Editing a minibinder against an Entamoeba histolytica coiled-coil protein

The target is a coiled-coil protein from Entamoeba histolytica, or possibly one domain of it. Its site is a mostly helical surface where aromatic and aliphatic side chains lie beside a few polar and charged ones.

Target sequence: MQTPENPEITELKNQLEQLKVQKNELVQKKEEIEKQKSSTYLKSLLQQQNKQINQNCSELISKLMSNEITFDEFSTKFIELKTNSHLNIMLMGK

Starting binder: SEEEDLEELEFIIFFELIEALLDPLEPKGGGKGFKRFLKDVEKKVSNPKDVPKFFREFQKEFEKYLKKKKENEEEGSEEDEEEEEEEKKKKKK

Predicted structure:
């Protein structure tokens, strides 16, 4: 209801409400930054895994070209590696 | 749907596998039959549902290429000579 007509108390209430709005904005910005940092770390891990996957694919190609493995062995492992690589890319985009 | 996404992923991986094997062959010149097959695959692969069939055909041609390459190192190849003769006849016409 109405408060006593002390203008200093009214001004302090207005300042408090403005500070509450600023606090809520900073809390929301902090939450957005925390989500972004977690997503960036996840993307970095997935990129590192994909770099290793690419190296593994290159090794499989070399083994196939030198007849160290059969085509069936190559295709099974290559498809598995590429499937994981694409899943990592999908996770990074979402 | 998850099933449709998996089929598209297999289609993409199939072409990535072919591309990965093409790169090491291009500078050294793969077998003539293998290059001809790759041109046919590029023309024929327009429907993702056909990918398993073309993947098996690619496998057969690639294994044939590797087998010929190994035999050429040991004995020489009569099949390479036949393909060269056919190309020369086509060029003359």
């Amino acid at each position: 209801m109405q408060t006593p007509e002390n203008p200093e108390i009214t001004e302090l209430k207005n300042q408090l409400e403005q500070l509450k709005v600023q606090k809520n904005e900073l809390v929301q910005k902090k939450e957005e930054i925390e989500k972004q940092k977690s997503s960036t770390y996840l993307k970095s891990l997935l990129q590192q895994q994909n770099k290793q996957i690419n190296q593994n694919c290159s090794e499989l190609i070399s083994k196939l070209m030198s007849n160290e493995i059969t085509f069936d062995e190559f295709s099974t492992k290559f498809i598995e590696l590429k499937t994981n690589s694409h899943l990592n890319i999908m996770l990074m985009g979402k | 749907s998850e099933e449709e996404d998996l089929e598209e992923l297999e289609f993409i991986i199939f072409f990535e596998l072919i591309e990965a094997l093409l790169d090491p062959l291009e500078p050294k010149g793969g077998g003539k039959g293998f290059k001809r097959f790759l041109k046919d695959v590029e023309k024929k692969v327009s429907n993702p549902k056909d990918v398993p069939k073309f993947f098996r055909e690619f496998q057969k041609e690639f294994e044939k290429y590797l087998k010929k390459k190994k035999e050429n190192e040991e004995e020489g190849s009569e099949e390479d000579e036949e393909e060269e003769e056919e190309e020369k006849k086509k060029k003359k016409k």

All structures here are computed, and the outcomes reflect predictions about the interface rather than measurements of affinity.

The binder starts with two helices on the target. On helix 1, L9, I13 and E16 gather around target H86, while L17, A20, L21 and L25 cover a patch that includes target I61, M65, F74 and F78. On helix 3, F55, F58, Q59, F62 and E63 surround target F71, and L66 meets target L64. Each variant is made from and compared with the reference, meaning the best design so far.

I13H/F58G is strongly disfavored by the calculation. In the reference, binder I13 lies against target I79, K82, T83 and H86, and binder F58 touches target F71. The variant has no reliable pose, but histidine adds polarity to a packed position, and glycine removes a ring and may loosen helix 3.

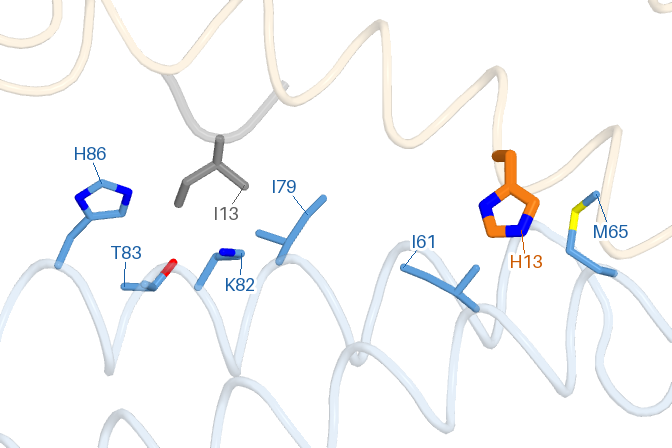
I13H laid onto the reference pose near target I79, K82, T83 and H86, with the old side chain gray, the new one orange and target residues blue. The close-ups each come from a single predicted structure, whose polar contacts are dashed; some don't hold up in repeat predictions, and the text doesn't count them.

I13G/E16L/L21Y/F55N is also heavily disfavored. These edits remove the side chain at binder position 13, give up a hydrogen bond to target H86, put a bulky ring where leucine meets target I61, L64 and F74, and make a neighbor of target F71 polar. Any of them could matter, and the new contacts are uncertain.

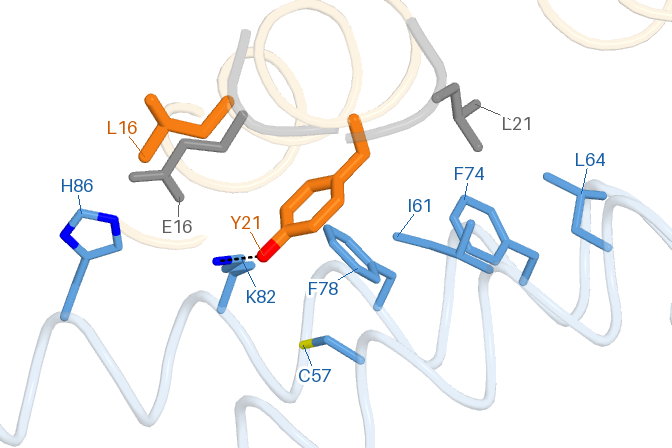
L21Y and E16L, with target I61, L64, F74, F78 and H86.

E16Q/F62I is disfavored. Glutamine could in principle keep the hydrogen bond from binder E16 to target H86, while isoleucine may not span target L64, M65 and F71 as binder F62 does. The binder is not placed firmly enough to check either idea.

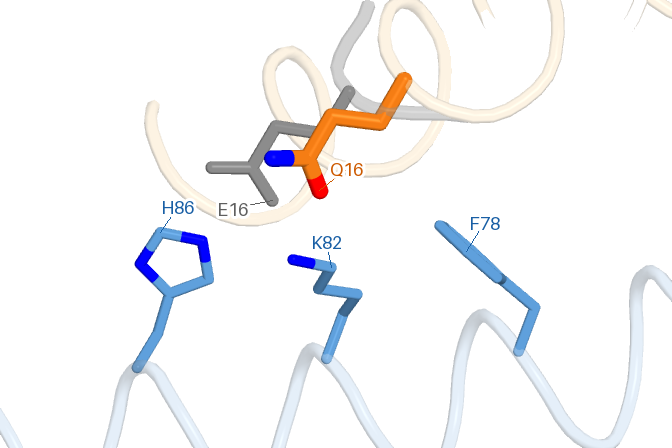
E16Q overlaid on the reference pose beside target F78, K82 and H86.

With I13D/F55I, the design is strongly disfavored and yields no dependable pose. Burying a carboxylate where binder I13 sits against target I79 and T83 is plausibly costly, even with target K82 nearby. Losing the aromatic contact between binder F55 and target F71 may add to that.

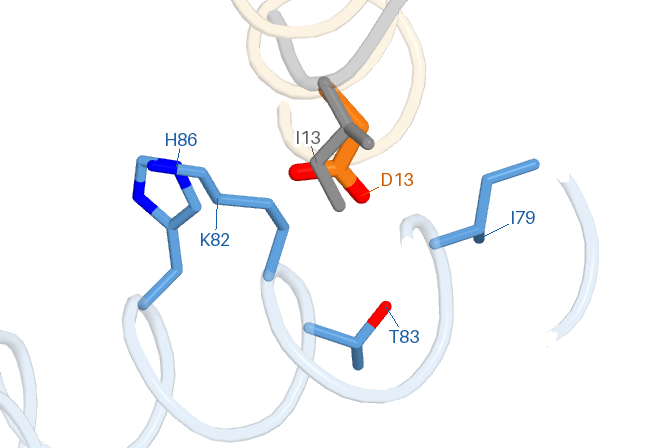
I13D on the reference pose, among target I79, K82, T83 and H86.

L9I/L17A is neither favored nor disfavored, so the reference stays. Binder I9 keeps the contact with target H86 and adds M90, while binder A17 keeps target F78 but no longer reaches F74 or S75. A gain may be offsetting a loss, although the pose also shifts.

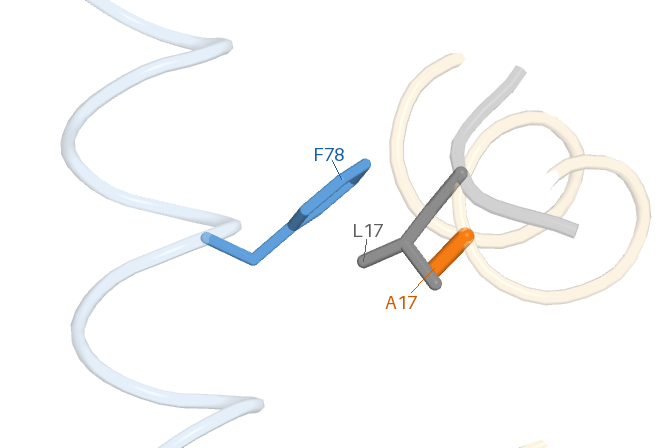
L17A beside target F78, with the old binder laid onto the new pose.

I13D/L17M/Q59V/E63Y is disfavored by a wide margin. The aspartate returns, a more flexible chain replaces the leucine against target F74, S75 and F78, and valine cannot make the hydrogen bond from binder Q59 to target D72. Removing the like charge of binder E63 near target D72 evidently does not compensate, though no trustworthy pose shows why.

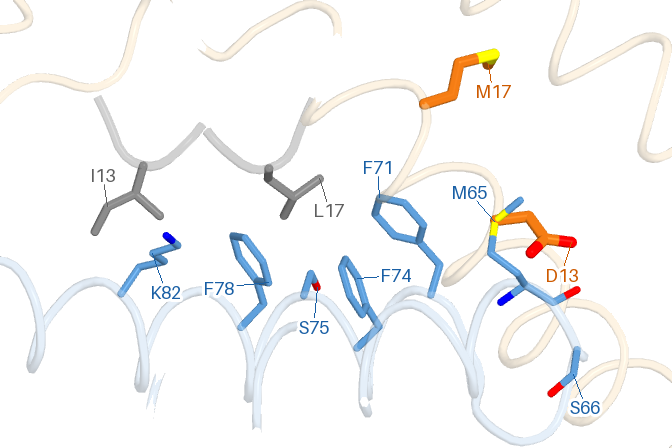
I13D and L17M on the reference pose, with target F74, S75, F78 and K82.

L9I/I13V/F58L/F62M is strongly favored by the calculation, and all four edits carry forward in the new reference. Where binder L9 touches only target H86, I9 reaches T83, H86, L87 and M90. The smaller binder V13 keeps target I79 and K82 but gives up T83 and H86, perhaps leaving room for I9 one helical turn away. On helix 3, L58 still meets target F71 and M62 still spans target L64, M65 and F71, so neither position needs a ring for those contacts.

Elsewhere, binder D5 picks up target M90, binder L17 target I79, and binder P24 target I61. Binder L21 loses target L64, and binder E63 loses target F71. The helices seem to settle into a closer fit, but no single edit can take the credit.

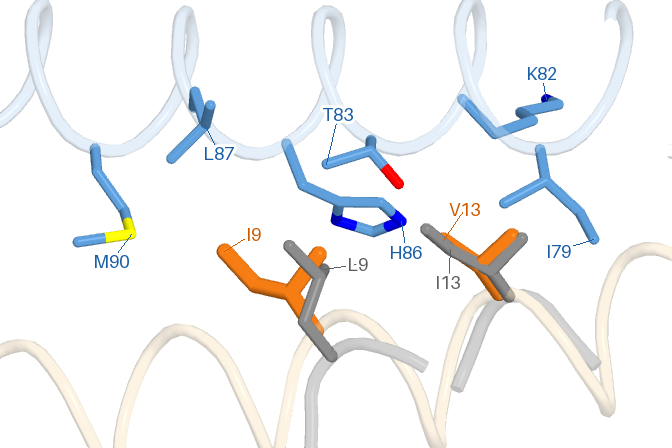
I13V and L9I, with target I79, K82, T83, H86, L87 and M90.

D5P/L17E/A20S/L58V is sharply disfavored against this reference, and its placement is uncertain. Binder L17 sits among target F71, F74, S75, F78 and I79, a largely nonpolar setting that should suit glutamate poorly. Serine adds polarity beside target I61 and F78, proline may disturb helix 1 near target M90, and valine shortens the reach toward target F71.

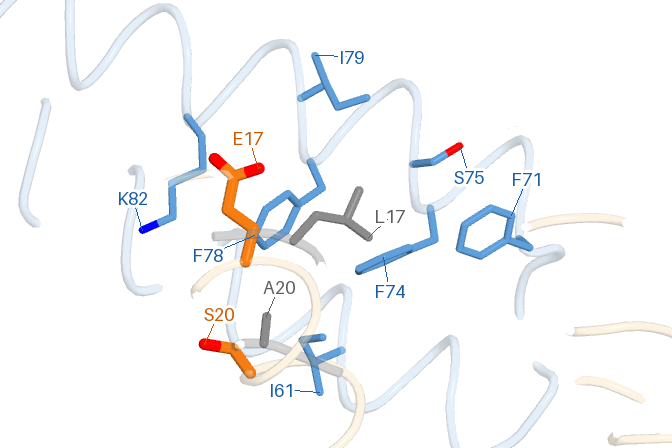
L17E and A20S on the reference pose, near target I61, F71, F74, F78 and I79.

For L25E/F55Y/L58F/K69R, the result is strongly unfavorable. Binder F55 covers target F71, S75 and I79, but Y55 keeps only I79, and the restored F58 makes no lasting contact, so target F71 loses two partners. Binder E25 drops a faint contact with target M65, binder R69 rests against M65 where K69 hydrogen bonds to its backbone, and binder P24 loses target I61 and M65. The cost is probably spread over both helices.

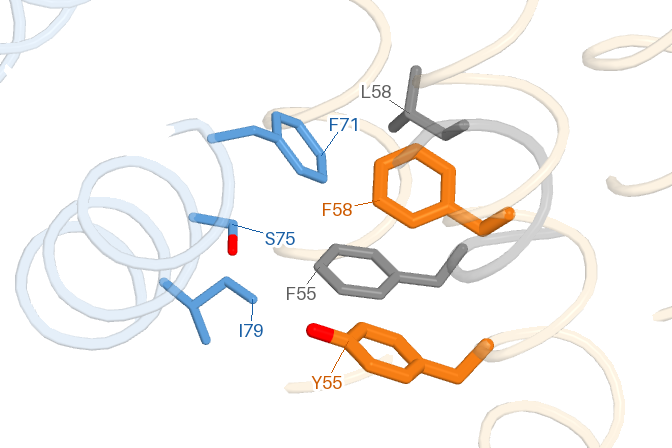
F55Y and L58F, with target F71, S75 and I79.

L17F/A20G is heavily disfavored by the calculation. The new ring keeps most of the leucine's partners but loses target I79, and glycine only grazes target I61 where alanine meets both I61 and F78. Binder F55 also comes off target F71. A new salt bridge from binder E16 to target K82 apparently cannot make up for the lost packing.

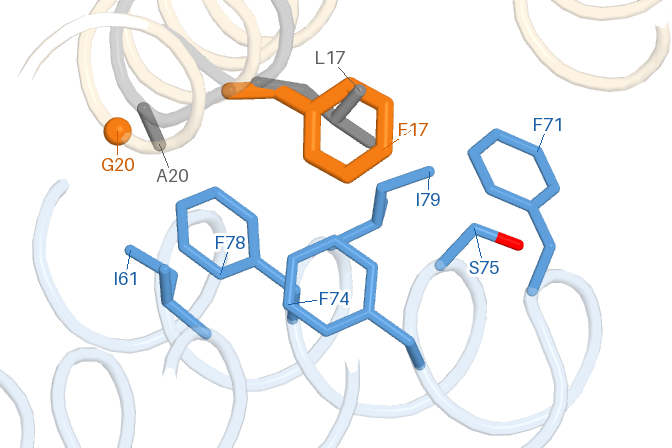
L17F and A20G, among target I61, F71, F74, F78 and I79.

E16T/F55L comes out disfavored. Binder T16 lies against target F78 and K82 but lacks the glutamate's hydrogen bond to H86, and binder L55 keeps target F71 and I79 while losing S75. Those losses may outweigh the new contacts from binder I12 to target H86 and from binder V13 to target T83.

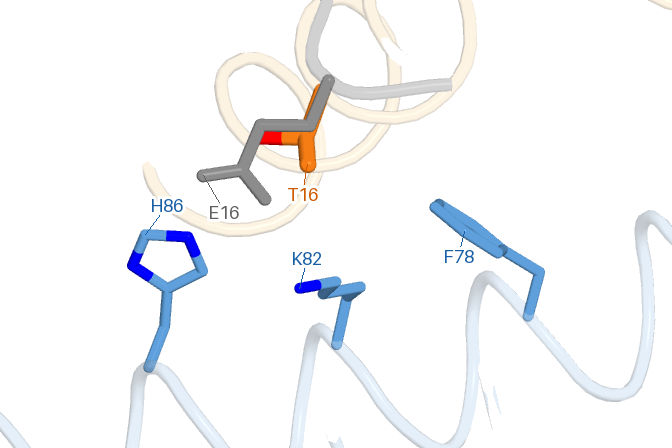
E16T beside target F78, K82 and H86.

E16V/P24G/L25F/Q59I is disfavored by a large margin and cannot be placed reliably. Valine and isoleucine cannot supply the side-chain hydrogen bonds to target H86 and D72. Glycine also removes the proline ring that lies on target I61 and M65, and phenylalanine adds bulk where binder L25 only brushes target M65.

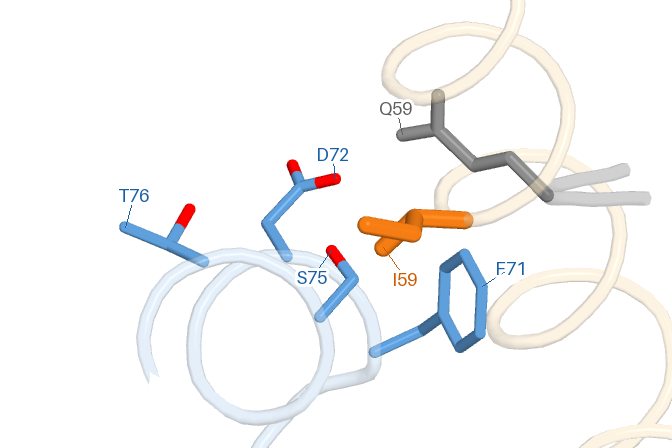
Q59I on the reference pose, near target F71, D72 and S75.

With I9Q/A20G/M62L/E63N, the binder is again strongly disfavored. Glutamine brings an amide to the patch around target L87 and M90, glycine removes the methyl against target I61 and F78, and branched leucine may fit target L64, M65 and F71 less well than methionine. Neutralizing binder E63 near target D72 does not rescue the set, and the pose is too doubtful to separate these effects.

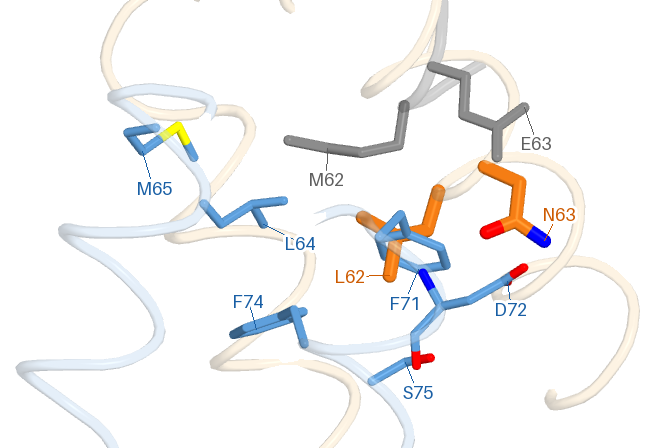
M62L and E63N on the reference pose, with target L64, M65, F71 and D72.

E16D/K35Q is favored by the calculation, and both edits join the reference. Binder D16 keeps the hydrogen bond to target H86, and its shorter chain rests against target F78 and K82 instead of H86. Binder I12 gains a contact with target H86, while binder L17 loses target S75 and I79. Position 35, on binder helix 2, has no consistent target contact before or after. The visible changes thus center on helix 1, though the two edits are never separated.

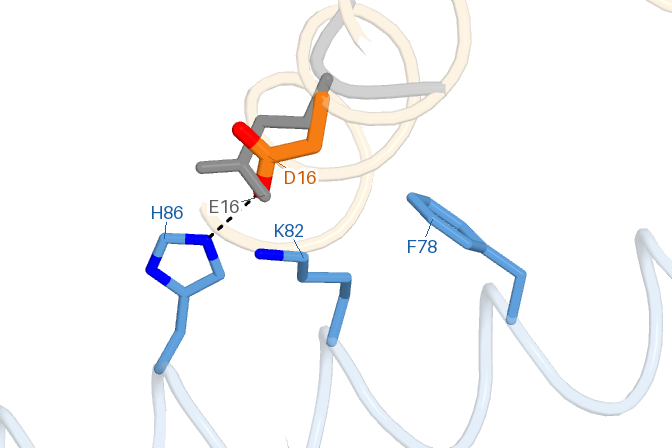
E16D with target F78, K82 and H86.

Q59M/L66V is strongly disfavored, with no credible pose. Binder Q59 both lies on target F71 and hydrogen bonds to target D72, and methionine is suited only to the first job. Valine is shorter than leucine and less comfortable in a helix, so it may also lose target L64.

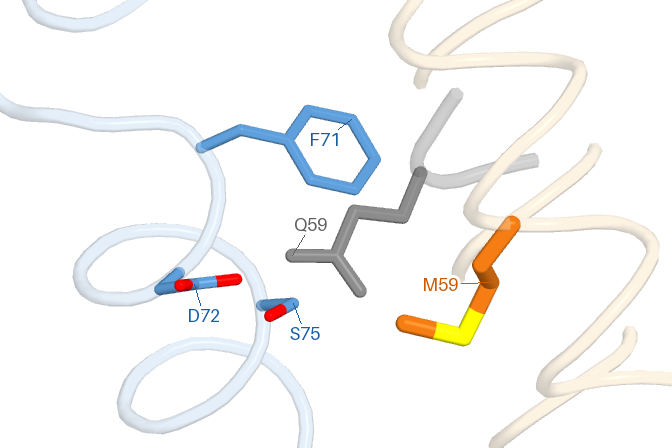
Q59M beside target F71, D72 and S75.

D16L/Q59N/M62Q/L66A is likewise heavily disfavored. Leucine cannot keep the hydrogen bond to target H86, and asparagine may fall short of target D72. Glutamine and alanine would thin the nonpolar cover over target L64 and its neighbors. These are inferences from the old contacts, since the new ones are unresolved.

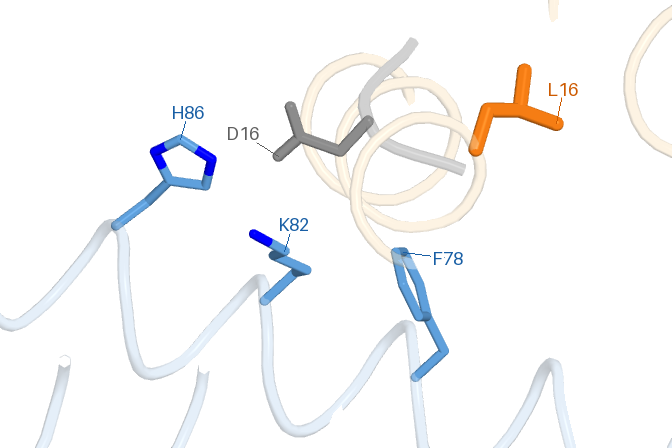
D16L on the reference pose, near target F78, K82 and H86.

For D5F/I12Y/V13Y/M62W, the calculation is strongly unfavorable. Large rings replace smaller side chains facing target M90, H86, I79 and the patch around M65. Crowding is a reasonable guess, but there is no firm pose to confirm it.

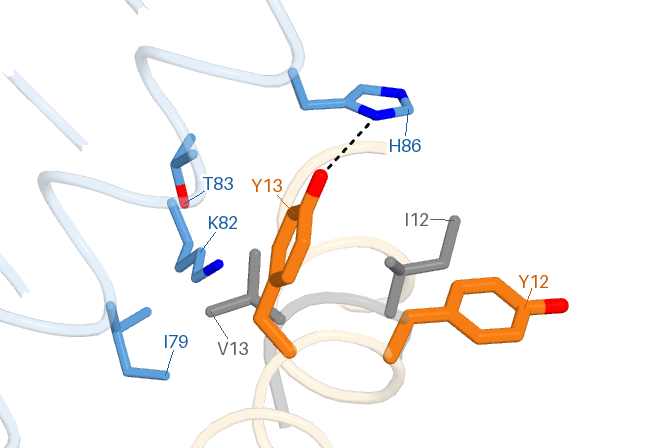
V13Y and I12Y, with target I79, K82, T83 and H86.

L21I/M62F is disfavored by a wide margin. The local contacts do not explain it: binder I21 keeps target F74 and adds F71, and binder F62 has the same partners as M62. Elsewhere, binder L17 regains target S75 but binder F55 loses target F71 and S75, so the changed shapes may displace helix 3.

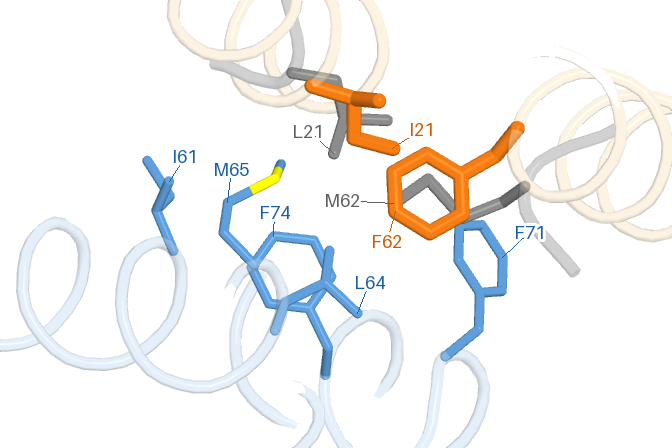
L21I and M62F, among target I61, L64, M65, F71 and F74.

I9V/V13I/Y65H/K69R is strongly disfavored. Binder I13 regains target T83 and H86, but V9 only skims target H86 and M90, losing T83 and L87, and binder D5 comes off target M90. This suggests that the larger side chain belongs at binder position 9 rather than 13. Helix 3 may contribute too: H65 loses the tyrosine's faint contact with target M65, and R69 again trades a hydrogen bond to that residue's backbone for packing.

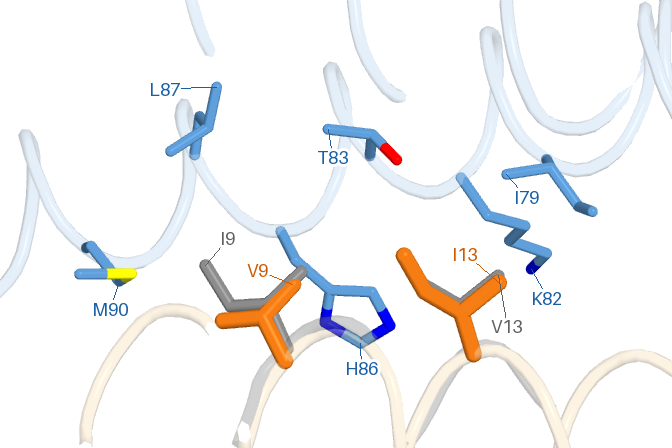
V13I and I9V, with target I79, K82, T83, H86, L87 and M90.

The best design overall is the E16D/K35Q variant, which differs from the start by L9I/I13V/E16D/K35Q/F58L/F62M. It is strongly favored over the starting binder, and its interface is predicted with confidence.

Final binder: SEEEDLEEIEFIVFFDLIEALLDPLEPKGGGKGFQRFLKDVEKKVSNPKDVPKFFRELQKEMEKYLKKKKENEEEGSEEDEEEEEEEKKKKKK

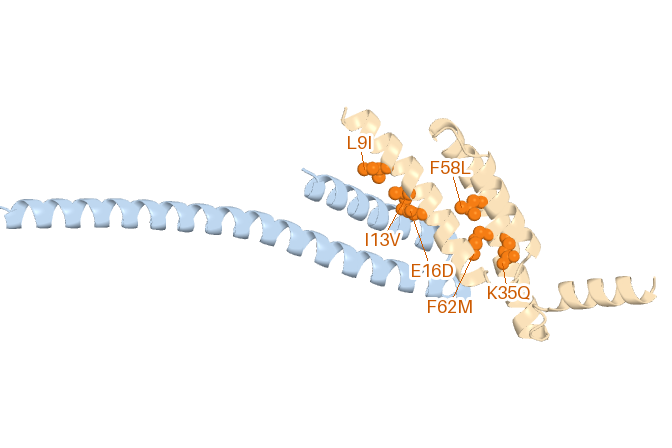
The whole final complex, with the target pale blue, the binder pale orange and the side chains that differ from the start as orange spheres.

The predictions favor a binder with closely fitted, mostly medium-sized nonpolar side chains on two helices. On helix 1, that means isoleucine at 9 against target T83, H86, L87 and M90, paired with valine at 13 against target I79 and K82. Binder L17, A20, L21 and P24 cover target I61, M65, F74 and F78, although alanine at 17 is tolerated in the starting design alongside L9I. On helix 3, the favored set is phenylalanine at 55, leucine at 58 and methionine at 62 around target F71, with leucine at 66 on target L64.

The favored polar residues are binder D16, Q59 and K69, which hydrogen bond to target H86, D72 and the backbone of M65, respectively. The predictions go against variants that remove those bonds, put charge at binder 13 or 17, place glycine at packed positions, or add large rings to the interface. Because every variant combines edits, these preferences are firmer as sets than for any one position.